The target is bacterial shikimate kinase: MACGMVKEAFLAEDLATLRASLPPAPAPLAHPYLIVVSGLPGSGKSTFSRRLAQRVPVLLMESDALRKALFGTPTHSLAESTRLFRAIHALVEEHLQRGIPVLLDATNLQETHREPLYAIAERTRASLILVWVEAPEEVVRQRLEKRMRREDSTDLSDATWEVYLRMRATAERPHRPHFVVDTSRDITPVLEKIARLVRRMSGGR

The starting binder is a nanobody, numbered sequentially along its chain: QVQLQESGGGLVQAGGSLRLSCAASGSTLSDGLITWYRQAPGKQREWVATMFNLLFTAYASSVEGRFTLSRDNAKNTVYLQMNSLKPEDTAVYYCNLLRQRKDYWGQGTQVTVSS

Co-folded model of the target and the binder:
Amino acid sequence: MACGMVKEAFLAEDLATLRASLPPAPAPLAHPYLIVVSGLPGSGKSTFSRRLAQRVPVLLMESDALRKALFGTPTHSLAESTRLFRAIHALVEEHLQRGIPVLLDATNLQETHREPLYAIAERTRASLILVWVEAPEEVVRQRLEKRMRREDSTDLSDATWEVYLRMRATAERPHRPHFVVDTSRDITPVLEKIARLVRRMSGGR
Amino acid sequence: QVQLQESGGGLVQAGGSLRLSCAASGSTLSDGLITWYRQAPGKQREWVATMFNLLFTAYASSVEGRFTLSRDNAKNTVYLQMNSLKPEDTAVYYCNLLRQRKDYWGQGTQVTVSS
């Protein structure tokens, strides 16, 4: 009897909390886009996402930052992630319906976890752009080890090499057309290529 | 052209129930966000609940546990079931569809809850 009401009670409060933590939205577009950036921990996903956001107008939604805003000291449990992404998906849909272009930077590494985003893009008539960010295993290992040793404060990810290995075992690239970005190389050409595509899709040409 | 029509309002005693309907023409309701608002005399419009197409419904704390949104896609209609009504629920209730940067509004339906 009460279980459906308990689940729904959290959503309104979670949305309010996450809305308060978002940066200012860009101007609405007639044809908004949804950019979904995925990749394993240590792949350079956040750097890529932030650089792309400097080139095209987007509301940048970083799942690690939103997790910290909602939970304070994240546990990264399945229950925590389920609650977080329910709210993220609602925010994405809400903003796209208002014409606000969105970049979602998340580690949703399985196709079934990405499918709600595909459906949102279809229903809102947003152009969907998928980006898979990666780096060679030895580069990722070095990045994660360096992060752990320094306790360097600017990285909001808590991922370890053990977490990377666990996630890699079940990770799936998108089954739809997508870009692949190797962050061990100069990413400027691929950033420019994606930015040009995004501008064409939003311009109606 | 998108049009929304609310119905189901009326006078009811405290503790009673009403079911409001919002029927759409010119667009399917599943293509956008459906929100109910209400406005009591002399007060600002108040958010009541939003139904997300792929997610759960979010409710204002003042109505949570008493009001329920549901959808009948075959009739292109959303329902607001209002139970355990209180005099404070007295207002004009408005259905809103947000779709592709446009807000569509119904004309509203009056709900009056007598003590």

All structures and outcomes here are computed predictions, and none has been measured.

The first step makes F52I and F56W in the binder's CDR2, where Phe52 rests against the target's Leu15 and Ala90, and Phe56 against its Arg86. The variant ranks far worse than the start, which remains the current lead. Trp56 adds contact with target Leu11, but Ile52 loses Leu15, and binder Asn53 gives up a backbone hydrogen bond to target Glu93. Isoleucine may be too short here, though either change could be responsible.

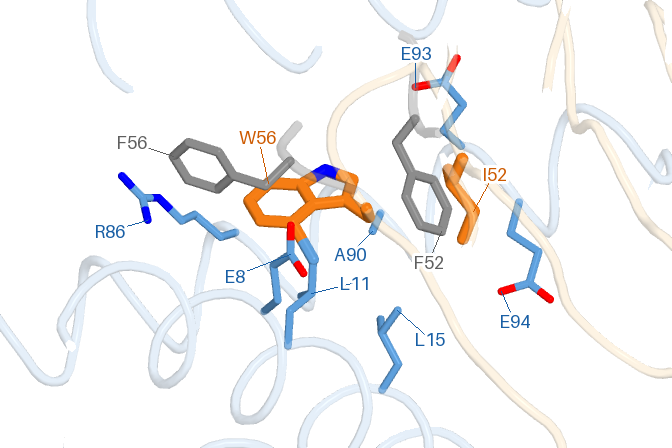
F52I and F56W near target Leu11, Leu15, Arg86 and Ala90, with old side chains gray, new ones orange and target residues blue. Throughout, dashed lines are the polar contacts of just the one model drawn; some don't hold up in repeat predictions, and the text doesn't count them.

Next come L33N and L54W. Leu33, in CDR1, lies against the target's Glu93, Glu94 and Gln97, while Leu54, in CDR2, meets its Pro116 and Ile120. This pair ranks far worse, and no reliable placement emerges. Asparagine removes nonpolar surface and tryptophan adds considerable bulk, so either might spoil the fit.

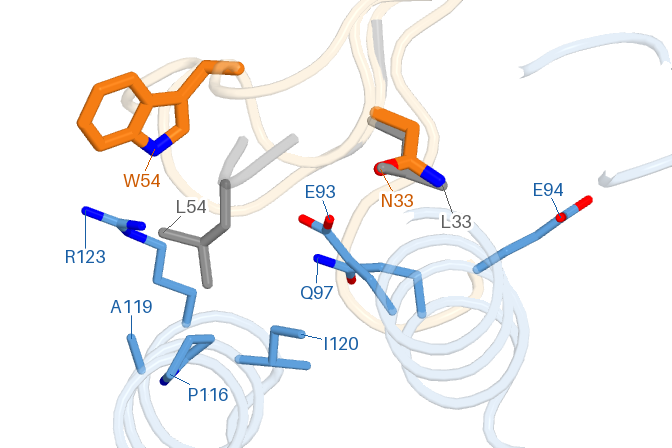
L33N and L54W overlaid on the earlier pose, beside target Glu93, Glu94, Gln97, Pro116 and Ile120.

T57I alters a CDR2 residue that only grazes the target's Glu8 and Leu11, and L98V shortens a CDR3 residue lying against its Gln97 and Arg98. Together they rank far worse. Ile57 stays peripheral, whereas Val98 loses Gln97, making the shorter reach the likelier cause.

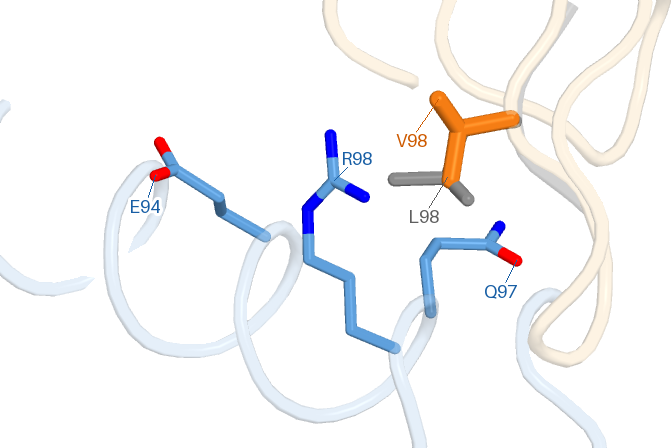
L98V beside target Glu94, Gln97 and Arg98.

The following step combines F52L with R101N. Phe52 covers target Leu15 and Ala90. Arg101, in CDR3, lies along the target's Leu29, Ala30, Arg98 and Gly99 and shares a backbone hydrogen bond with its Gln97. The result ranks far worse, with the binding mode uncertain. Both replacements are smaller and may leave surface uncovered.

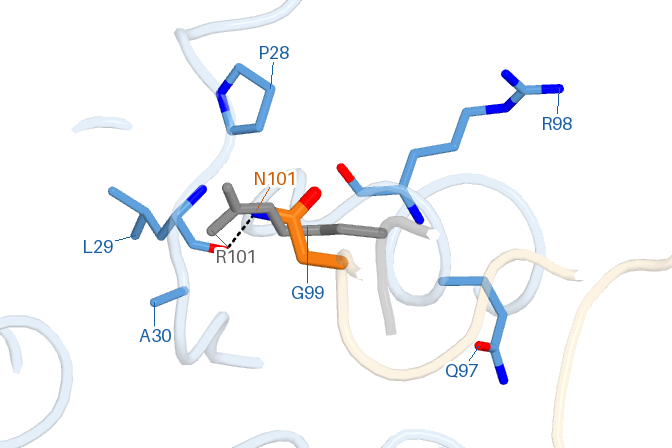
R101N beside target Leu29, Ala30, Gln97, Arg98 and Gly99.

L55G and F56L change neighbours in CDR2: Leu55 has no lasting target contact, and Phe56 leans on target Arg86. The variant ranks better and becomes the current lead. Leu56 retains Arg86 and Gly55 stays clear, while binder Glu64 loses a hydrogen bond to the backbone of target Ala9. These contacts do not explain the gain, although glycine might ease the loop's turn.

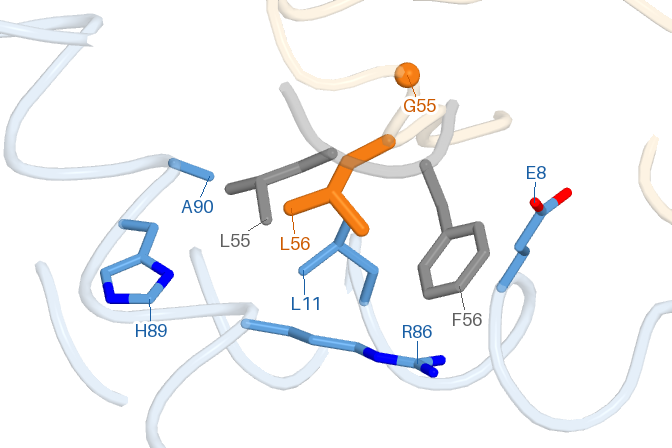
L55G and F56L near target Leu11, Arg86, His89 and Ala90.

L54S and R99I follow. Leu54 now touches target Pro116, and Arg99, in CDR3, sits near the similarly charged target Arg125. The design ranks worse. Ser54 loses Pro116 and only brushes target Glu93, while Ile99 makes slight contact with Gln97. Losing nonpolar packing may outweigh any relief from charge repulsion.

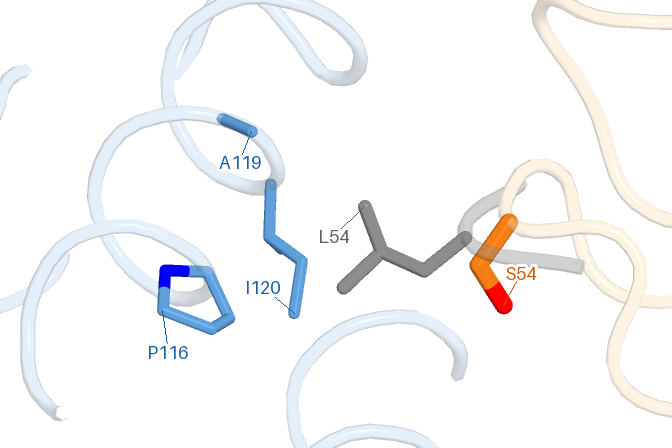
L54S beside target Pro116, Ala119 and Ile120.

D31N changes a CDR1 residue whose backbone hydrogen-bonds to target Gln97, and Y59F a CDR2 residue that skims target Ala12. The ranking is about the same, and neither is kept. Asn31 preserves the backbone bond and Phe59 remains marginal, suggesting that neither the charge nor the hydroxyl contributes much.

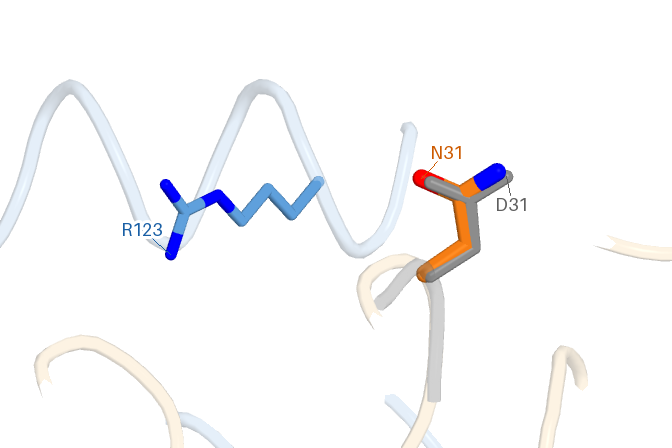
D31N beside target Arg123.

R101V is tried alone. In the current lead, Arg101 spans the target's Leu29, Ala30, Arg98 and Gly99, hydrogen-bonding to the backbones of Leu29 and Gln97. Valine ranks far worse and leaves the complex without a dependable arrangement. Like asparagine earlier, it probably cannot replace arginine's long reach and hydrogen-bonding tip.

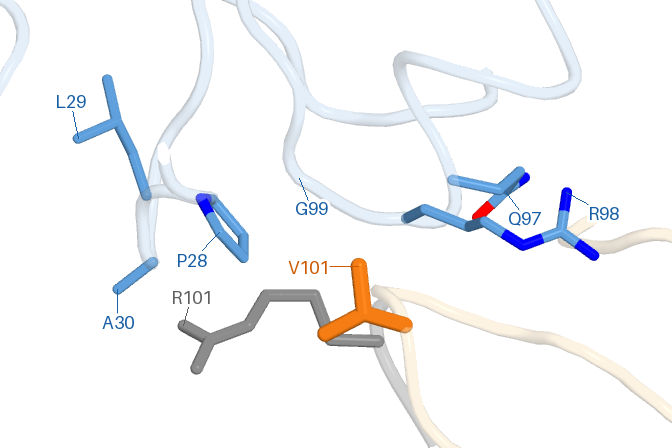
R101V overlaid on the earlier pose, beside target Leu29, Ala30, Gln97, Arg98 and Gly99.

G32Y puts an aromatic ring in CDR1, where Gly32 has only faint contact with target Gln97. It ranks far worse, and the binder's position becomes uncertain. The loop may need glycine's small size or its backbone freedom.

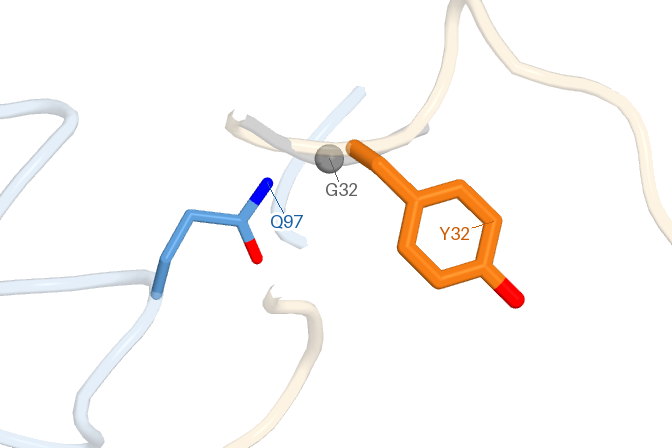
G32Y beside target Gln97.

L98H replaces the leucine resting against target Gln97 and Arg98. Histidine ranks far worse, again without a trustworthy placement. A flat, polar ring is probably a poor match for the carbon-rich stems of those side chains.

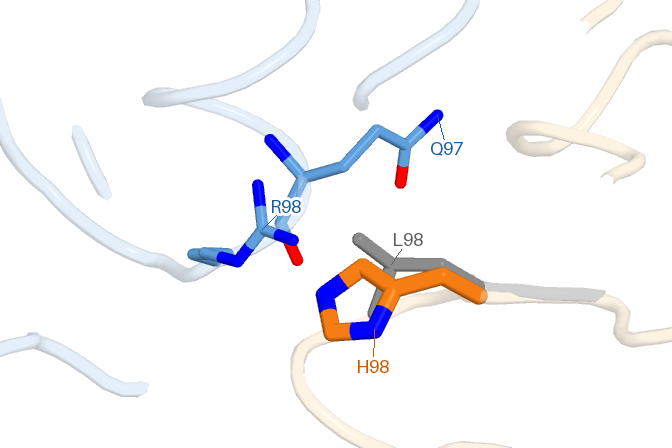
L98H overlaid on the earlier pose, beside target Gln97 and Arg98.

With N53S, the change falls on a CDR2 residue that touches target Arg123 and hydrogen-bonds through its backbone to target Glu93. Serine ranks better and is carried into the current lead. It keeps those contacts and adds a side-chain hydrogen bond to Glu93 and a backbone one to Arg123. The backbone of binder Ser30 also bonds to Arg123, and binder Leu54 reaches target Ala119. The smaller side chain plausibly lets both loops settle closer.

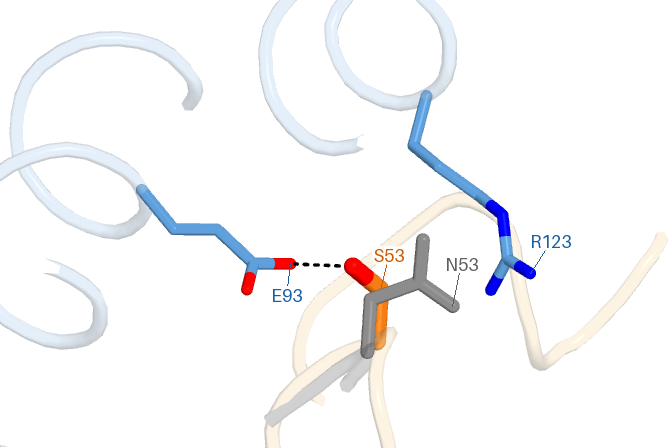
N53S beside target Glu93 and Arg123.

A58L is then paired with Q100D. Ala58, in CDR2, sits against target Leu11 and Ala12; Gln100, in CDR3, touches target Arg125 and makes a backbone hydrogen bond to Gln97. The combination ranks far worse. Asp100 forms a salt bridge with Arg125 but loses the Gln97 bond. Leu58 trades Ala12 for target Leu15, which binder Phe52 no longer touches. Crowding, the lost bond or both may outweigh the new charge pair.

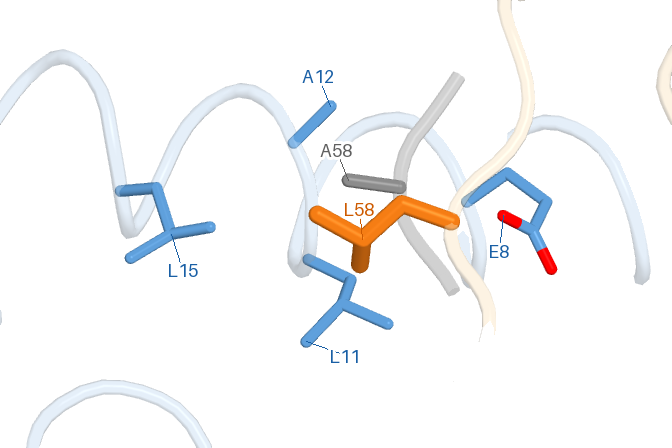
A58L beside target Glu8, Leu11, Ala12 and Leu15.

L98F offers a larger hydrophobic group where Leu98 meets target Gln97 and Arg98. It ranks worse. Phe98 keeps both partners and binder Phe52 gains target Glu94, but binder Arg101 loses its packing with target Leu29. Considered with valine and histidine, this suggests that leucine's shape matters as well as its nonpolar character.

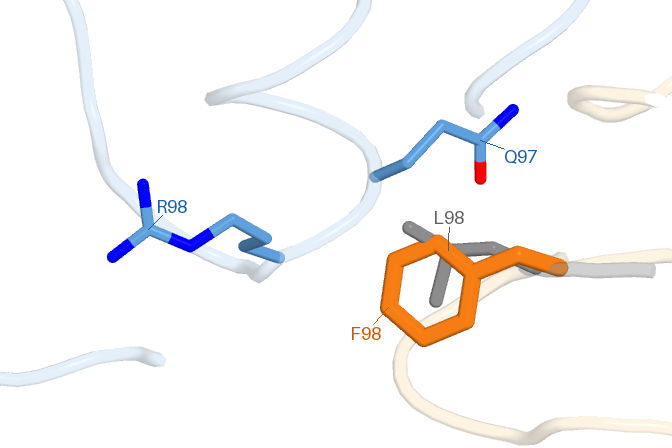
L98F beside target Gln97 and Arg98.

The next step joins S30Y with F52L. Ser30, in CDR1, bonds through its backbone to target Arg123, and Phe52 now contacts target Leu15, Ala90 and Glu93. This variant ranks far worse. Tyr30 preserves the bond, but Leu52 keeps only Ala90. The aromatic ring probably bridges a patch that smaller residues cannot, although each replacement of Phe52 so far comes with a second change.

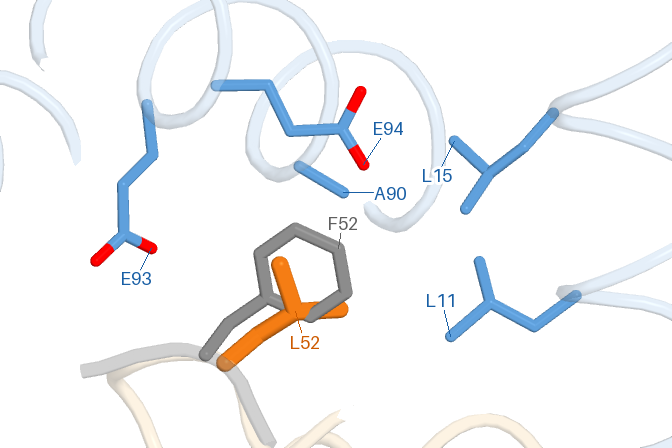
F52L beside target Leu15, Ala90 and Glu93.

D31L and L33I both lie in CDR1. Asp31 supplies a backbone hydrogen bond to target Gln97, and Leu33 now touches target Glu93 and Glu94. The pair ranks better, giving a new current lead. Leu31 keeps the bond and lies against target Arg123, while Ile33 adds Gln97 to its contacts. Arg123 also exchanges packing with binder Ser53 for packing with Leu54. Better nonpolar cover of these long target side chains may explain the gain, which cannot be assigned to either change alone.

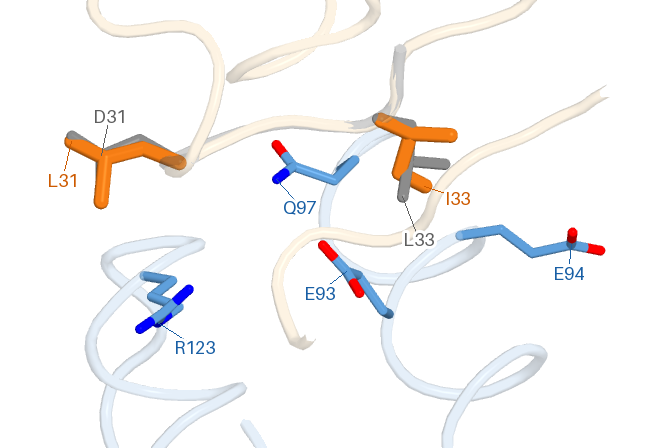
D31L and L33I beside target Glu93, Glu94, Gln97 and Arg123.

Y59L removes the ring of Tyr59, which only just reaches target Ala12. The ranking hardly moves, and the change is not retained. Leu59 skims target Glu8 and Ala12, consistent with a tolerant position at the rim.

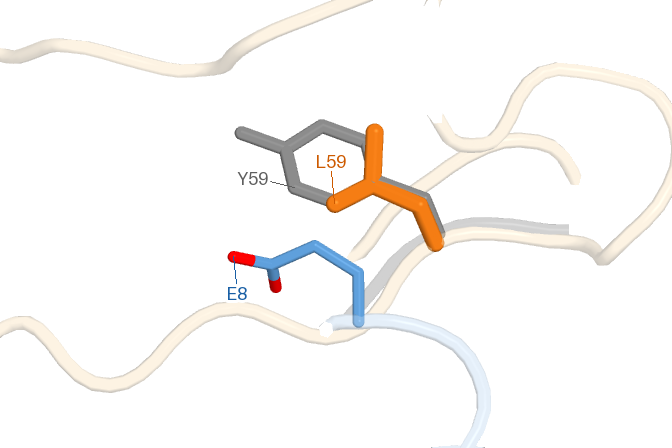
Y59L beside target Glu8.

The best design overall carries D31L, L33I, N53S, L55G and F56L. It ranks far better than the start, and its interface is predicted with confidence.

Its sequence is: QVQLQESGGGLVQAGGSLRLSCAASGSTLSLGIITWYRQAPGKQREWVATMFSLGLTAYASSVEGRFTLSRDNAKNTVYLQMNSLKPEDTAVYYCNLLRQRKDYWGQGTQVTVSS

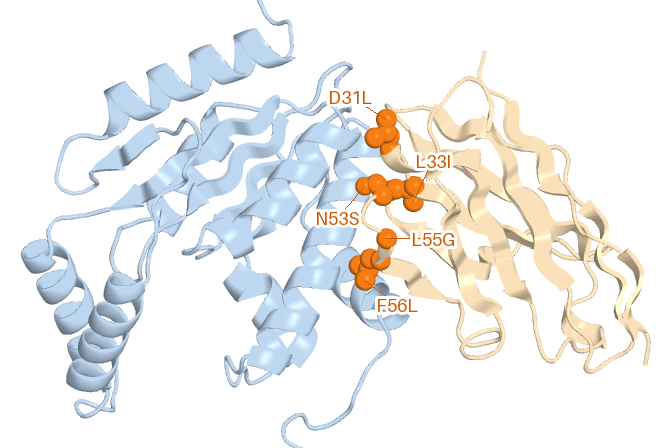
The whole final complex, with the target pale blue, the binder pale orange and side chains that differ from the start as orange spheres.

Against this target, the predictions favor closely fitted nonpolar side chains around a network of mostly backbone hydrogen bonds to its Glu93, Gln97 and Arg123. The clearest preferences in the binder are a small serine at 53 beside target Glu93, leucine at 98 against target Gln97 and Arg98, a long arginine at 101 reaching target Leu29, and glycine at 32.

Paired changes give less certain support to an aromatic Phe52 over target Leu15 and Ala90, Leu54 against the helix bearing Pro116 and Ile120, and aliphatic residues at 31 and 33. They also favor Gly55 with Leu56, a small Ala58 and retention of Gln100, while position 59 appears tolerant. The predictions discourage shortening Arg101, placing rings at 32 or 98, making 33 or 54 polar, and gaining a salt bridge at the expense of existing packing and backbone bonds.